A binder at this site has to cover exposed hydrophobic side chains scattered across loops and helices, while also accommodating the backbone polar groups between them and a pair of arginines at one edge. The target is the CheB-type methylesterase domain of protein-glutamate methylesterase/protein-glutamine glutaminase 1 from Methanospirillum hungatei JF-1.

Target sequence: DSNARNVVLIGSSAGGPPMLDTIVSKLPSDLNAAVIITQHMPKGGFTAALAARLNRISPLQIRETENGDVLKNGTVLVSRAGFHTIISSVLDKGGSQSGKIILTDSPPVHNVKPAVDKTFISAAQVFGNHCVTAILSGMGNDGGEGTEAIKKAGGVTIVCREEDCLVYGMARSALSRNCVDHVLSLQAIPEKIVETIRAM

Starting design, a 68-residue minibinder: GNEEKLKELLDFAKDLMDKHGIDAEHQKRILEFIESFFNDNLGHPLEEYKKVARSSIDVQALLRREEQ

A model of the two together, with the target as the first chain:
């Protein structure tokens, strides 16, 4: 209902969707943050279908990103395949800063669109130290630069432990940059997210 | 080499998608995605790519059944 002052950012690729099921089913309906999930998927309705499934199993409202979406507490947005999801600044009537979604058709990053790095970096610029990130399963190195940007902005950075991931490329990229606060089991990630948001 | 590995991966993916009844248009997009993914992440055993492709295709099959 209210504009988000905190944002949770989740990045994943191969092996991600079952892990997303676990996370979104355990996030509470009163979460004082917006959530953005960037899952590498082909364009052509695939991310809309993922959002619809996640919405059915979560107490939170989950849908695909739309251009112009203002980030609201308790809302989960799945980055639309075929575009980058960028967070830009917006002020509410009281002058408090929040975020707005800009969908761009700019070239792929890490040969993917959406790229986790694009969303994380833009979030760091807008939300500063009010960001919590989680990198889950995925091959490749998307998410590493973005996780570093969030850490430098004072946000809290999480990667899932290797034992719970199908492939451990994206998380290893983040780990290699010495910018990860927590390496956690999949089951522990939702609780850490909630704990961290409540302390912000 | 990599050309042979990619051809085997795409054949595996095609066979699996056929078994799931995924239509030709969706199959085309998934194969393009797999090929791009393979070319950006060279140097892994074929079985690792197959594991990734199977996981992705199983998810896609599930999502399509749920849309009905």

All structures and outcomes here are computational predictions of the interface, and none is measured. The binder meets the target through its second and third helices and the loop joining them. Each mutant is built on the best design so far, initially the starting design, and its mutations are carried forward only where stated.

L62W enlarges a third-helix leucine that only grazes the target's Arg53. Compared with the starting design, the mutant shows a large loss of predicted affinity. Trp62 lies against Arg53, but the binder's Glu66 loses its salt bridge to that arginine, and its Lys51 loses a hydrogen bond to the target backbone. The indole probably displaces a more useful charge partner.

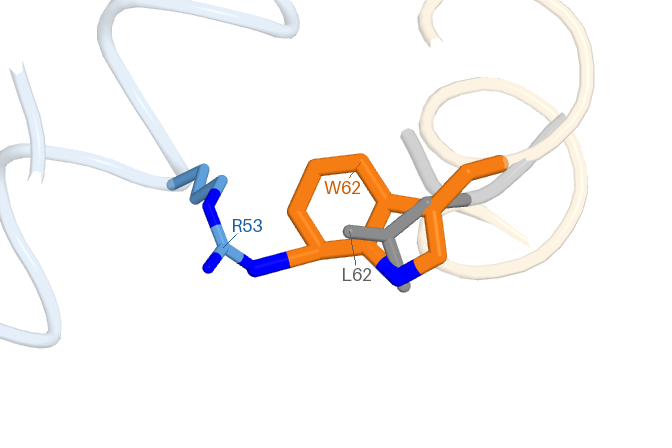
L62W beside target Arg53, with the old side chain in gray, the new one in orange and target residues in blue. Dashes in these pictures mark polar contacts in a single prediction; some don't hold up in repeat predictions, and the text doesn't count them.

The next mutant combines G1S, D40G and V52N. Gly1 has no lasting contact, Asp40 hydrogen-bonds to the target's Asn111, and Val52 rests on the target's Ala14. Grafting these onto the starting design greatly loosens its predicted grip. The binder adopts another pose, in which none of the new residues holds a contact. Removing a polar anchor and a hydrophobic contact together could explain this, though their shares cannot be separated.

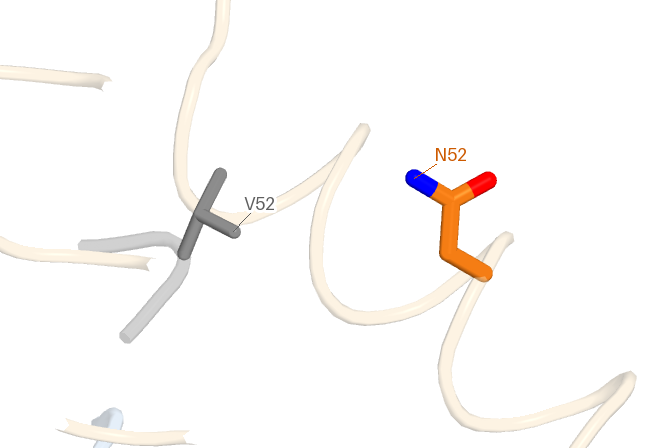
V52N, with the old binder overlaid on the new pose and no target residue near enough to draw.

I30Y, F37W and D40Q alter second-helix residues that touch the target's Phe46, Met139 and Asn111, respectively. With these mutations, the binder is expected to bind less strongly. All those contacts survive, including the hydrogen bond to Asn111, and Tyr30 also reaches the target's Pro42. The contacts do not explain the decline.

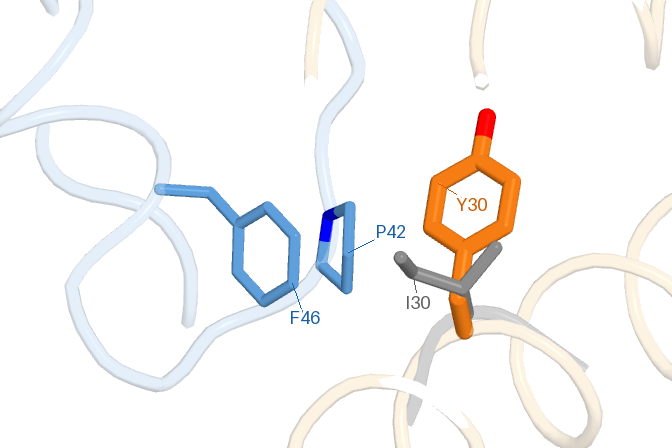
I30Y with target Pro42 and Phe46.

N41F, Y49M and E66D come together. Asn41 and Tyr49 flank the target's Met139, Asn41 also hydrogen-bonds to the backbone of target Gly140, and Glu66 pairs with target Arg53 and Arg56. If we introduce these mutations, we see looser modelled binding. Phe41 stays against its partners without the hydrogen bond, Met49 has no stable contact, and Asp66 keeps the salt bridges but no longer lies along the arginines. Any of these losses may contribute.

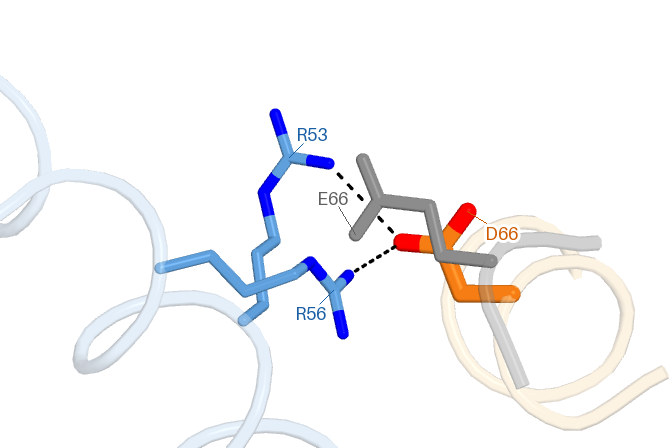
E66D with target Arg53 and Arg56.

R29Q, D40L and N41L replace residues that hydrogen-bond to the target at the Lys43 backbone, Asn111 and the Gly140 backbone, respectively. Relative to the starting design, computed affinity falls sharply. The leucines remain against the target loops and Gln29 skims the target's Phe46, but those hydrogen bonds vanish, and the binder's His26 and Ile30 come away from Phe46. Hydrophobic contact seems a poor substitute for polar pairing along these loops.

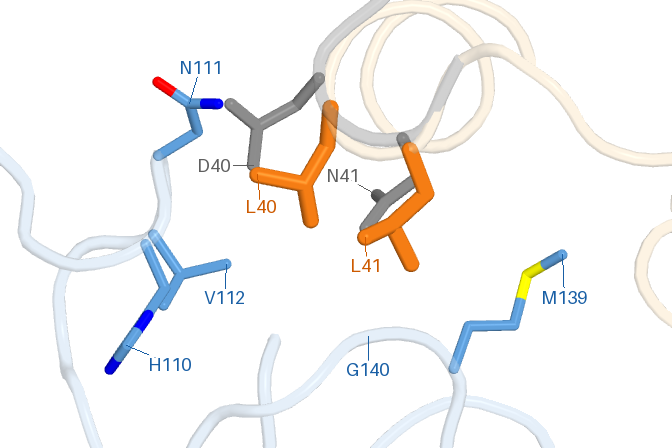
D40L and N41L, with the old binder overlaid on the new pose, near target His110, Asn111, Val112, Met139 and Gly140.

S55K puts a long, charged side chain where a third-helix serine lightly brushes the target's Gly15 and Leu166. This mutation severely weakens the predicted grip. The mutant cannot be placed reliably on the target, so its apparent neighbours mean little. A plausible inference is that the space at position 55 is too tight for lysine.

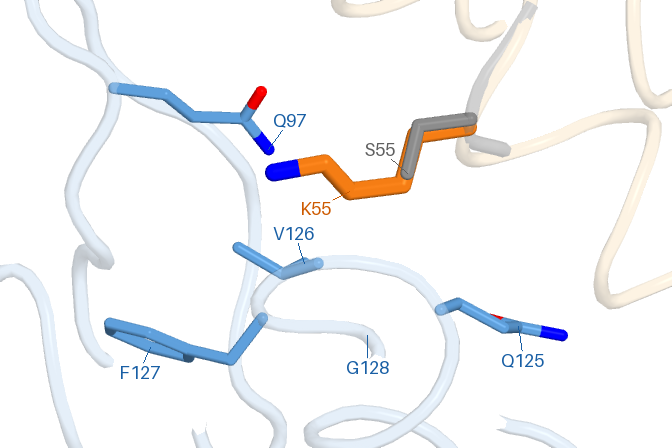
S55K, with the old binder overlaid on the new pose, near target Gln97, Gln125, Val126, Phe127 and Gly128.

D40G, Y49H and V59F change the binder's contacts with the target's Asn111, Met139 and Pro17, respectively. So mutated, the binder is predicted to bind far less strongly. The pose shifts, leaving Gly40 and His49 without stable partners, while Phe59 settles among the target's Gly15, Pro18, Met19, Cys165 and Leu166. Both mutants containing D40G change pose, which suggests that glycine here costs an anchor or destabilizes the helix, although neither isolates it.

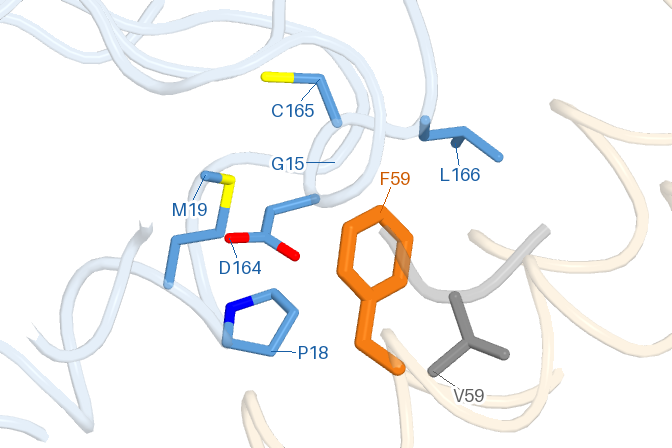
V59F, with the old binder overlaid on the new pose, near target Gly15, Pro18, Met19, Asp164, Cys165 and Leu166.

E66W replaces the glutamate that forms salt bridges with the target's Arg53 and Arg56. On introducing it, we see looser predicted binding. Trp66 still lies against both arginines, and the binder's Ser36 gains hydrogen bonding to the target's Asn111. Neither appears to make up for the missing negative charge.

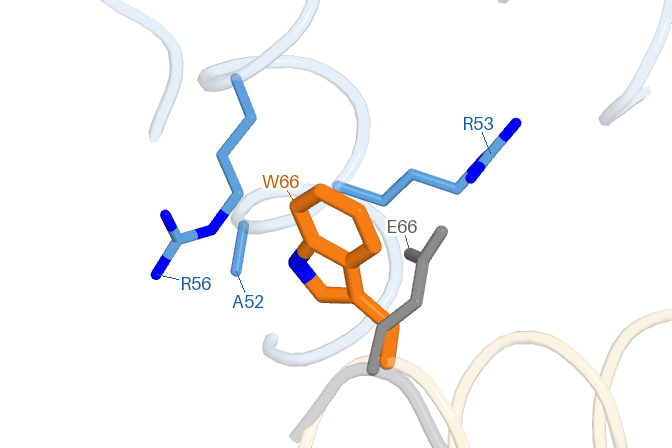
E66W with target Ala52, Arg53 and Arg56.

E48Q neutralizes a third-helix glutamate that leans on the target's Met139. Against the starting design, this mutant loses computed affinity. Gln48 keeps that contact and adds the target's Val167, but the binder's Lys51 no longer hydrogen-bonds to the backbone of target Leu166, and its Glu66 sits less closely on target Arg56. Glu48 may help orient Lys51, a helical turn away, though the contacts do not establish the cause.

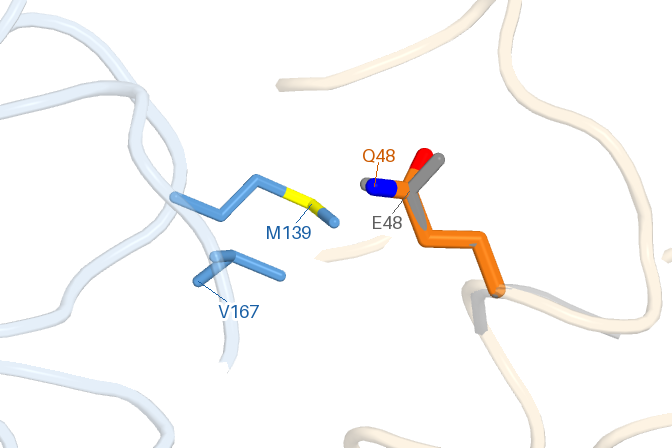
E48Q with target Met139 and Val167.

E67Q makes the same substitution near the binder's C-terminus, where the glutamate touches the target's Ala49. Grafting it on leaves the modelled grip about unchanged. Gln67 still meets Ala49, whose methyl group presumably has little use for a charged partner.

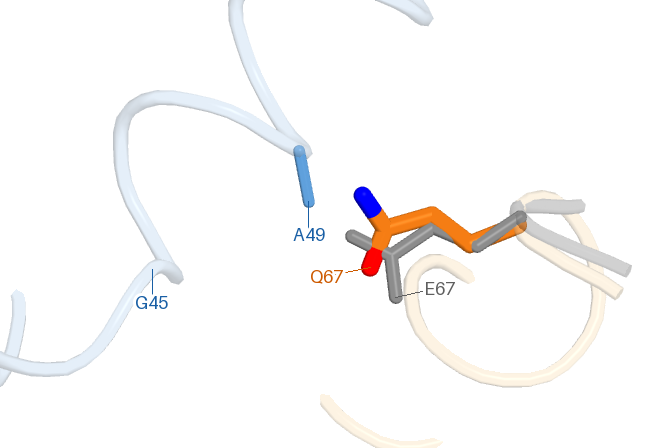
E67Q with target Gly45 and Ala49.

F37M exchanges a second-helix aromatic ring, set against the target's Met139, for a flexible thioether. The resulting binder is expected to bind slightly more strongly. Met37 has the same partner, so the contacts offer no clear reason, though a less bulky side chain may fit more easily. F37M is carried forward in the best design so far.

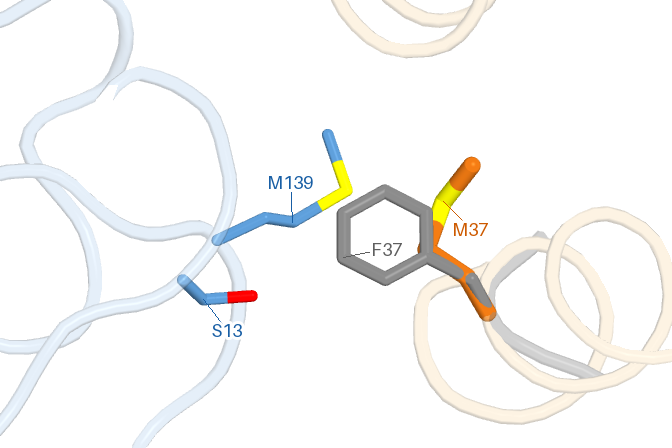
F37M with target Ser13 and Met139.

V52Y, L62S and E66D all fall on the third helix. Val52 touches the target's Ala14, Leu62 grazes its Arg53, and Glu66 bridges its Arg53 and Arg56. If we introduce them, predicted binding holds roughly steady. Tyr52 reaches the target's Met139, Leu166 and Val167, Ser62 stays peripheral, and Asp66 pairs only with Arg56. The binder's His44 and Glu48 also leave Met139, so gains and losses may cancel.

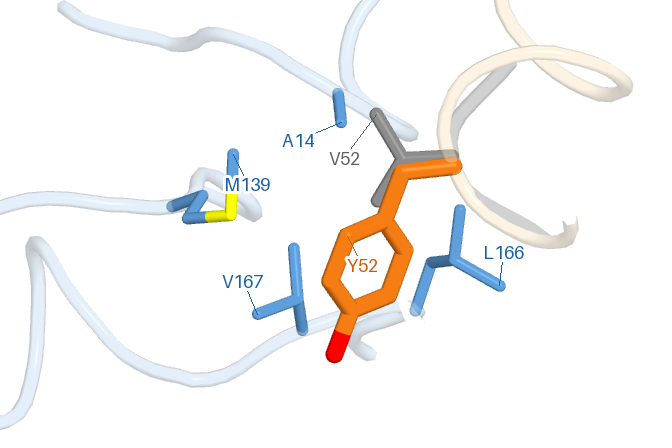
V52Y with target Ala14, Met139, Leu166 and Val167.

M37L substitutes a branched side chain for the methionine facing the target's Met139. Compared with the best design so far, the mutant shows essentially no change in predicted affinity. Leu37 keeps the contact, suggesting that either medium-sized hydrophobic residue serves. Met37 stays.

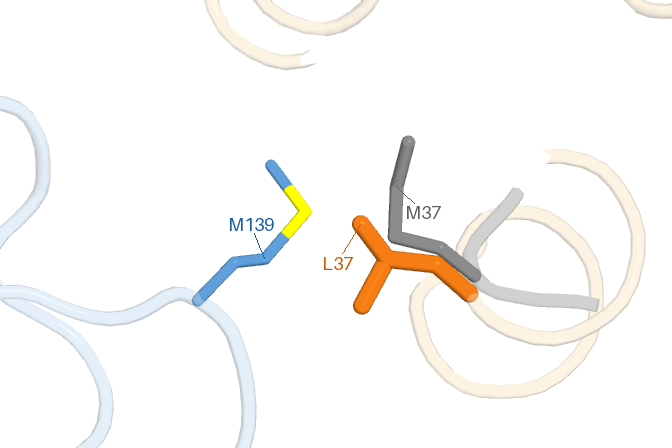
M37L with target Met139.

K51V shortens the lysine that lies along the target's Leu166 and hydrogen-bonds to its backbone. Grafting it onto the best design so far loosens the computed grip. Val51 still touches Leu166 but cannot form the bond. That loss, the shorter reach or valine's weak preference for helices could be responsible.

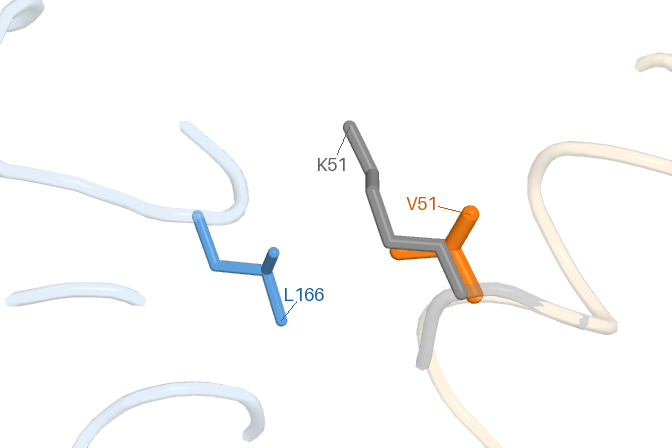
K51V with target Leu166.

Y49H, V59F and E67Q alter a tyrosine on the target's Met139, a valine on its Pro17 and a glutamate now only skimming its Ala49. With these mutations, the binder is predicted to bind more strongly, and all three are carried forward. His49 contacts Met139, although the binder's Met37 no longer does, and Gln67 rests on Ala49. Phe59 spans the target's Pro17, Leu50 and Arg53, a plausible source of the gain, though no mutant isolates it. Y49H and V59F fare poorly alongside D40G in the starting design, which adds to the suspicion on that glycine.

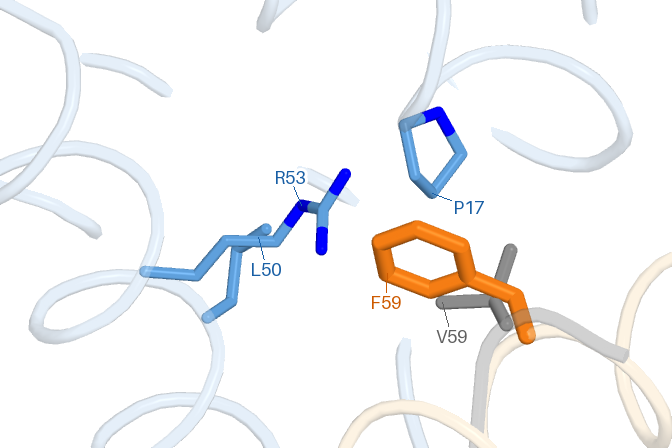
V59F with target Pro17, Leu50 and Arg53.

R64L replaces a third-helix arginine that has no persistent contact with the target. When we introduce it, we see tighter modelled binding. Leu64 reaches the target's Phe46, while the binder's Phe59 slips off target Leu50. Leucine probably helps by burying more of the Phe46 ring, and R64L joins the best design so far.

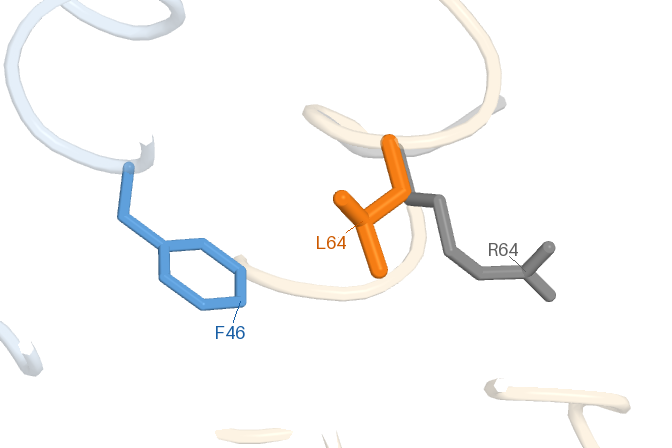
R64L with target Phe46.

N39S trims a second-helix asparagine at the fringe of the target's Asn111. Beside the best design so far, this mutant has about the same computed affinity. Ser39 is just as marginal a contact, so the position seems to contribute little.

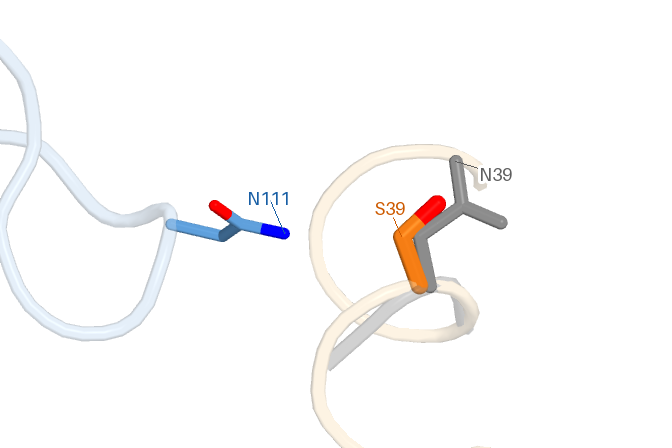
N39S with target Asn111.

K51M puts an uncharged chain of similar length in place of the lysine that touches and hydrogen-bonds to the target's Leu166. It leaves the predicted grip essentially unchanged. Met51 stays against Leu166 without the bond, and the binder's Phe59 regains target Leu50. Valine's deficit therefore more likely reflects length or helix preference than the missing bond, although the two mutants have different backgrounds.

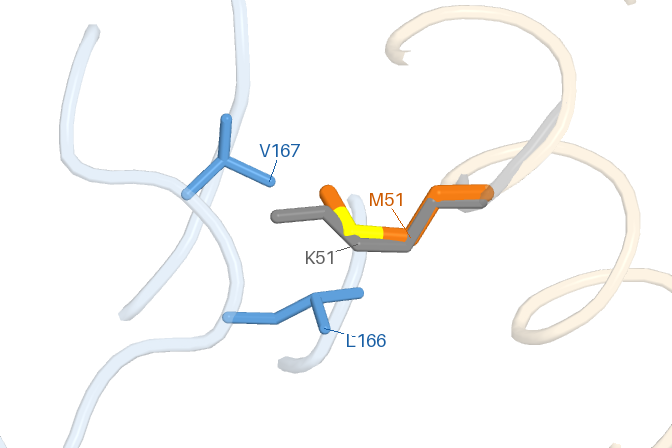
K51M with target Leu166 and Val167.

The best design overall carries F37M, Y49H, V59F, R64L and E67Q. Its interface is modelled with confidence, and its predicted binding is far better than that of the starting design.

Final sequence: GNEEKLKELLDFAKDLMDKHGIDAEHQKRILEFIESMFNDNLGHPLEEHKKVARSSIDFQALLLREQQ

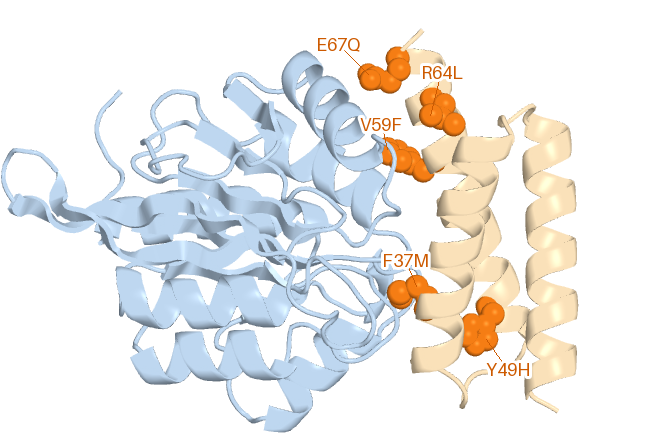
The final complex, with the target in pale blue, the binder in pale orange and side chains that differ from the start as orange spheres.

The predictions favor hydrophobic coverage of the target's helical patch. Binder Leu64 joins His26, Ile30 and Gln60 around target Phe46, while binder Phe59 and Leu63 together cover target Pro17, Pro18, Ala49, Leu50 and Arg53. Binder Phe33, never varied, lies across the target loop from His40 to Pro42. Methionine or leucine suits binder position 37, and a long side chain, lysine or methionine, suits position 51 beside target Leu166.

Around these contacts, the predictions favor keeping the binder's polar residues: Asp40 by target Asn111, Asn41 at the backbone of target Gly140, Glu48 beside target Met139, and an acid at 66 facing target Arg53 and Arg56. The case for positions 40 and 41 rests on combined mutations, as does the warning against glycine at 40. Single mutants argue against lysine at 55, valine at 51, glutamine at 48 and tryptophan at 62 or 66.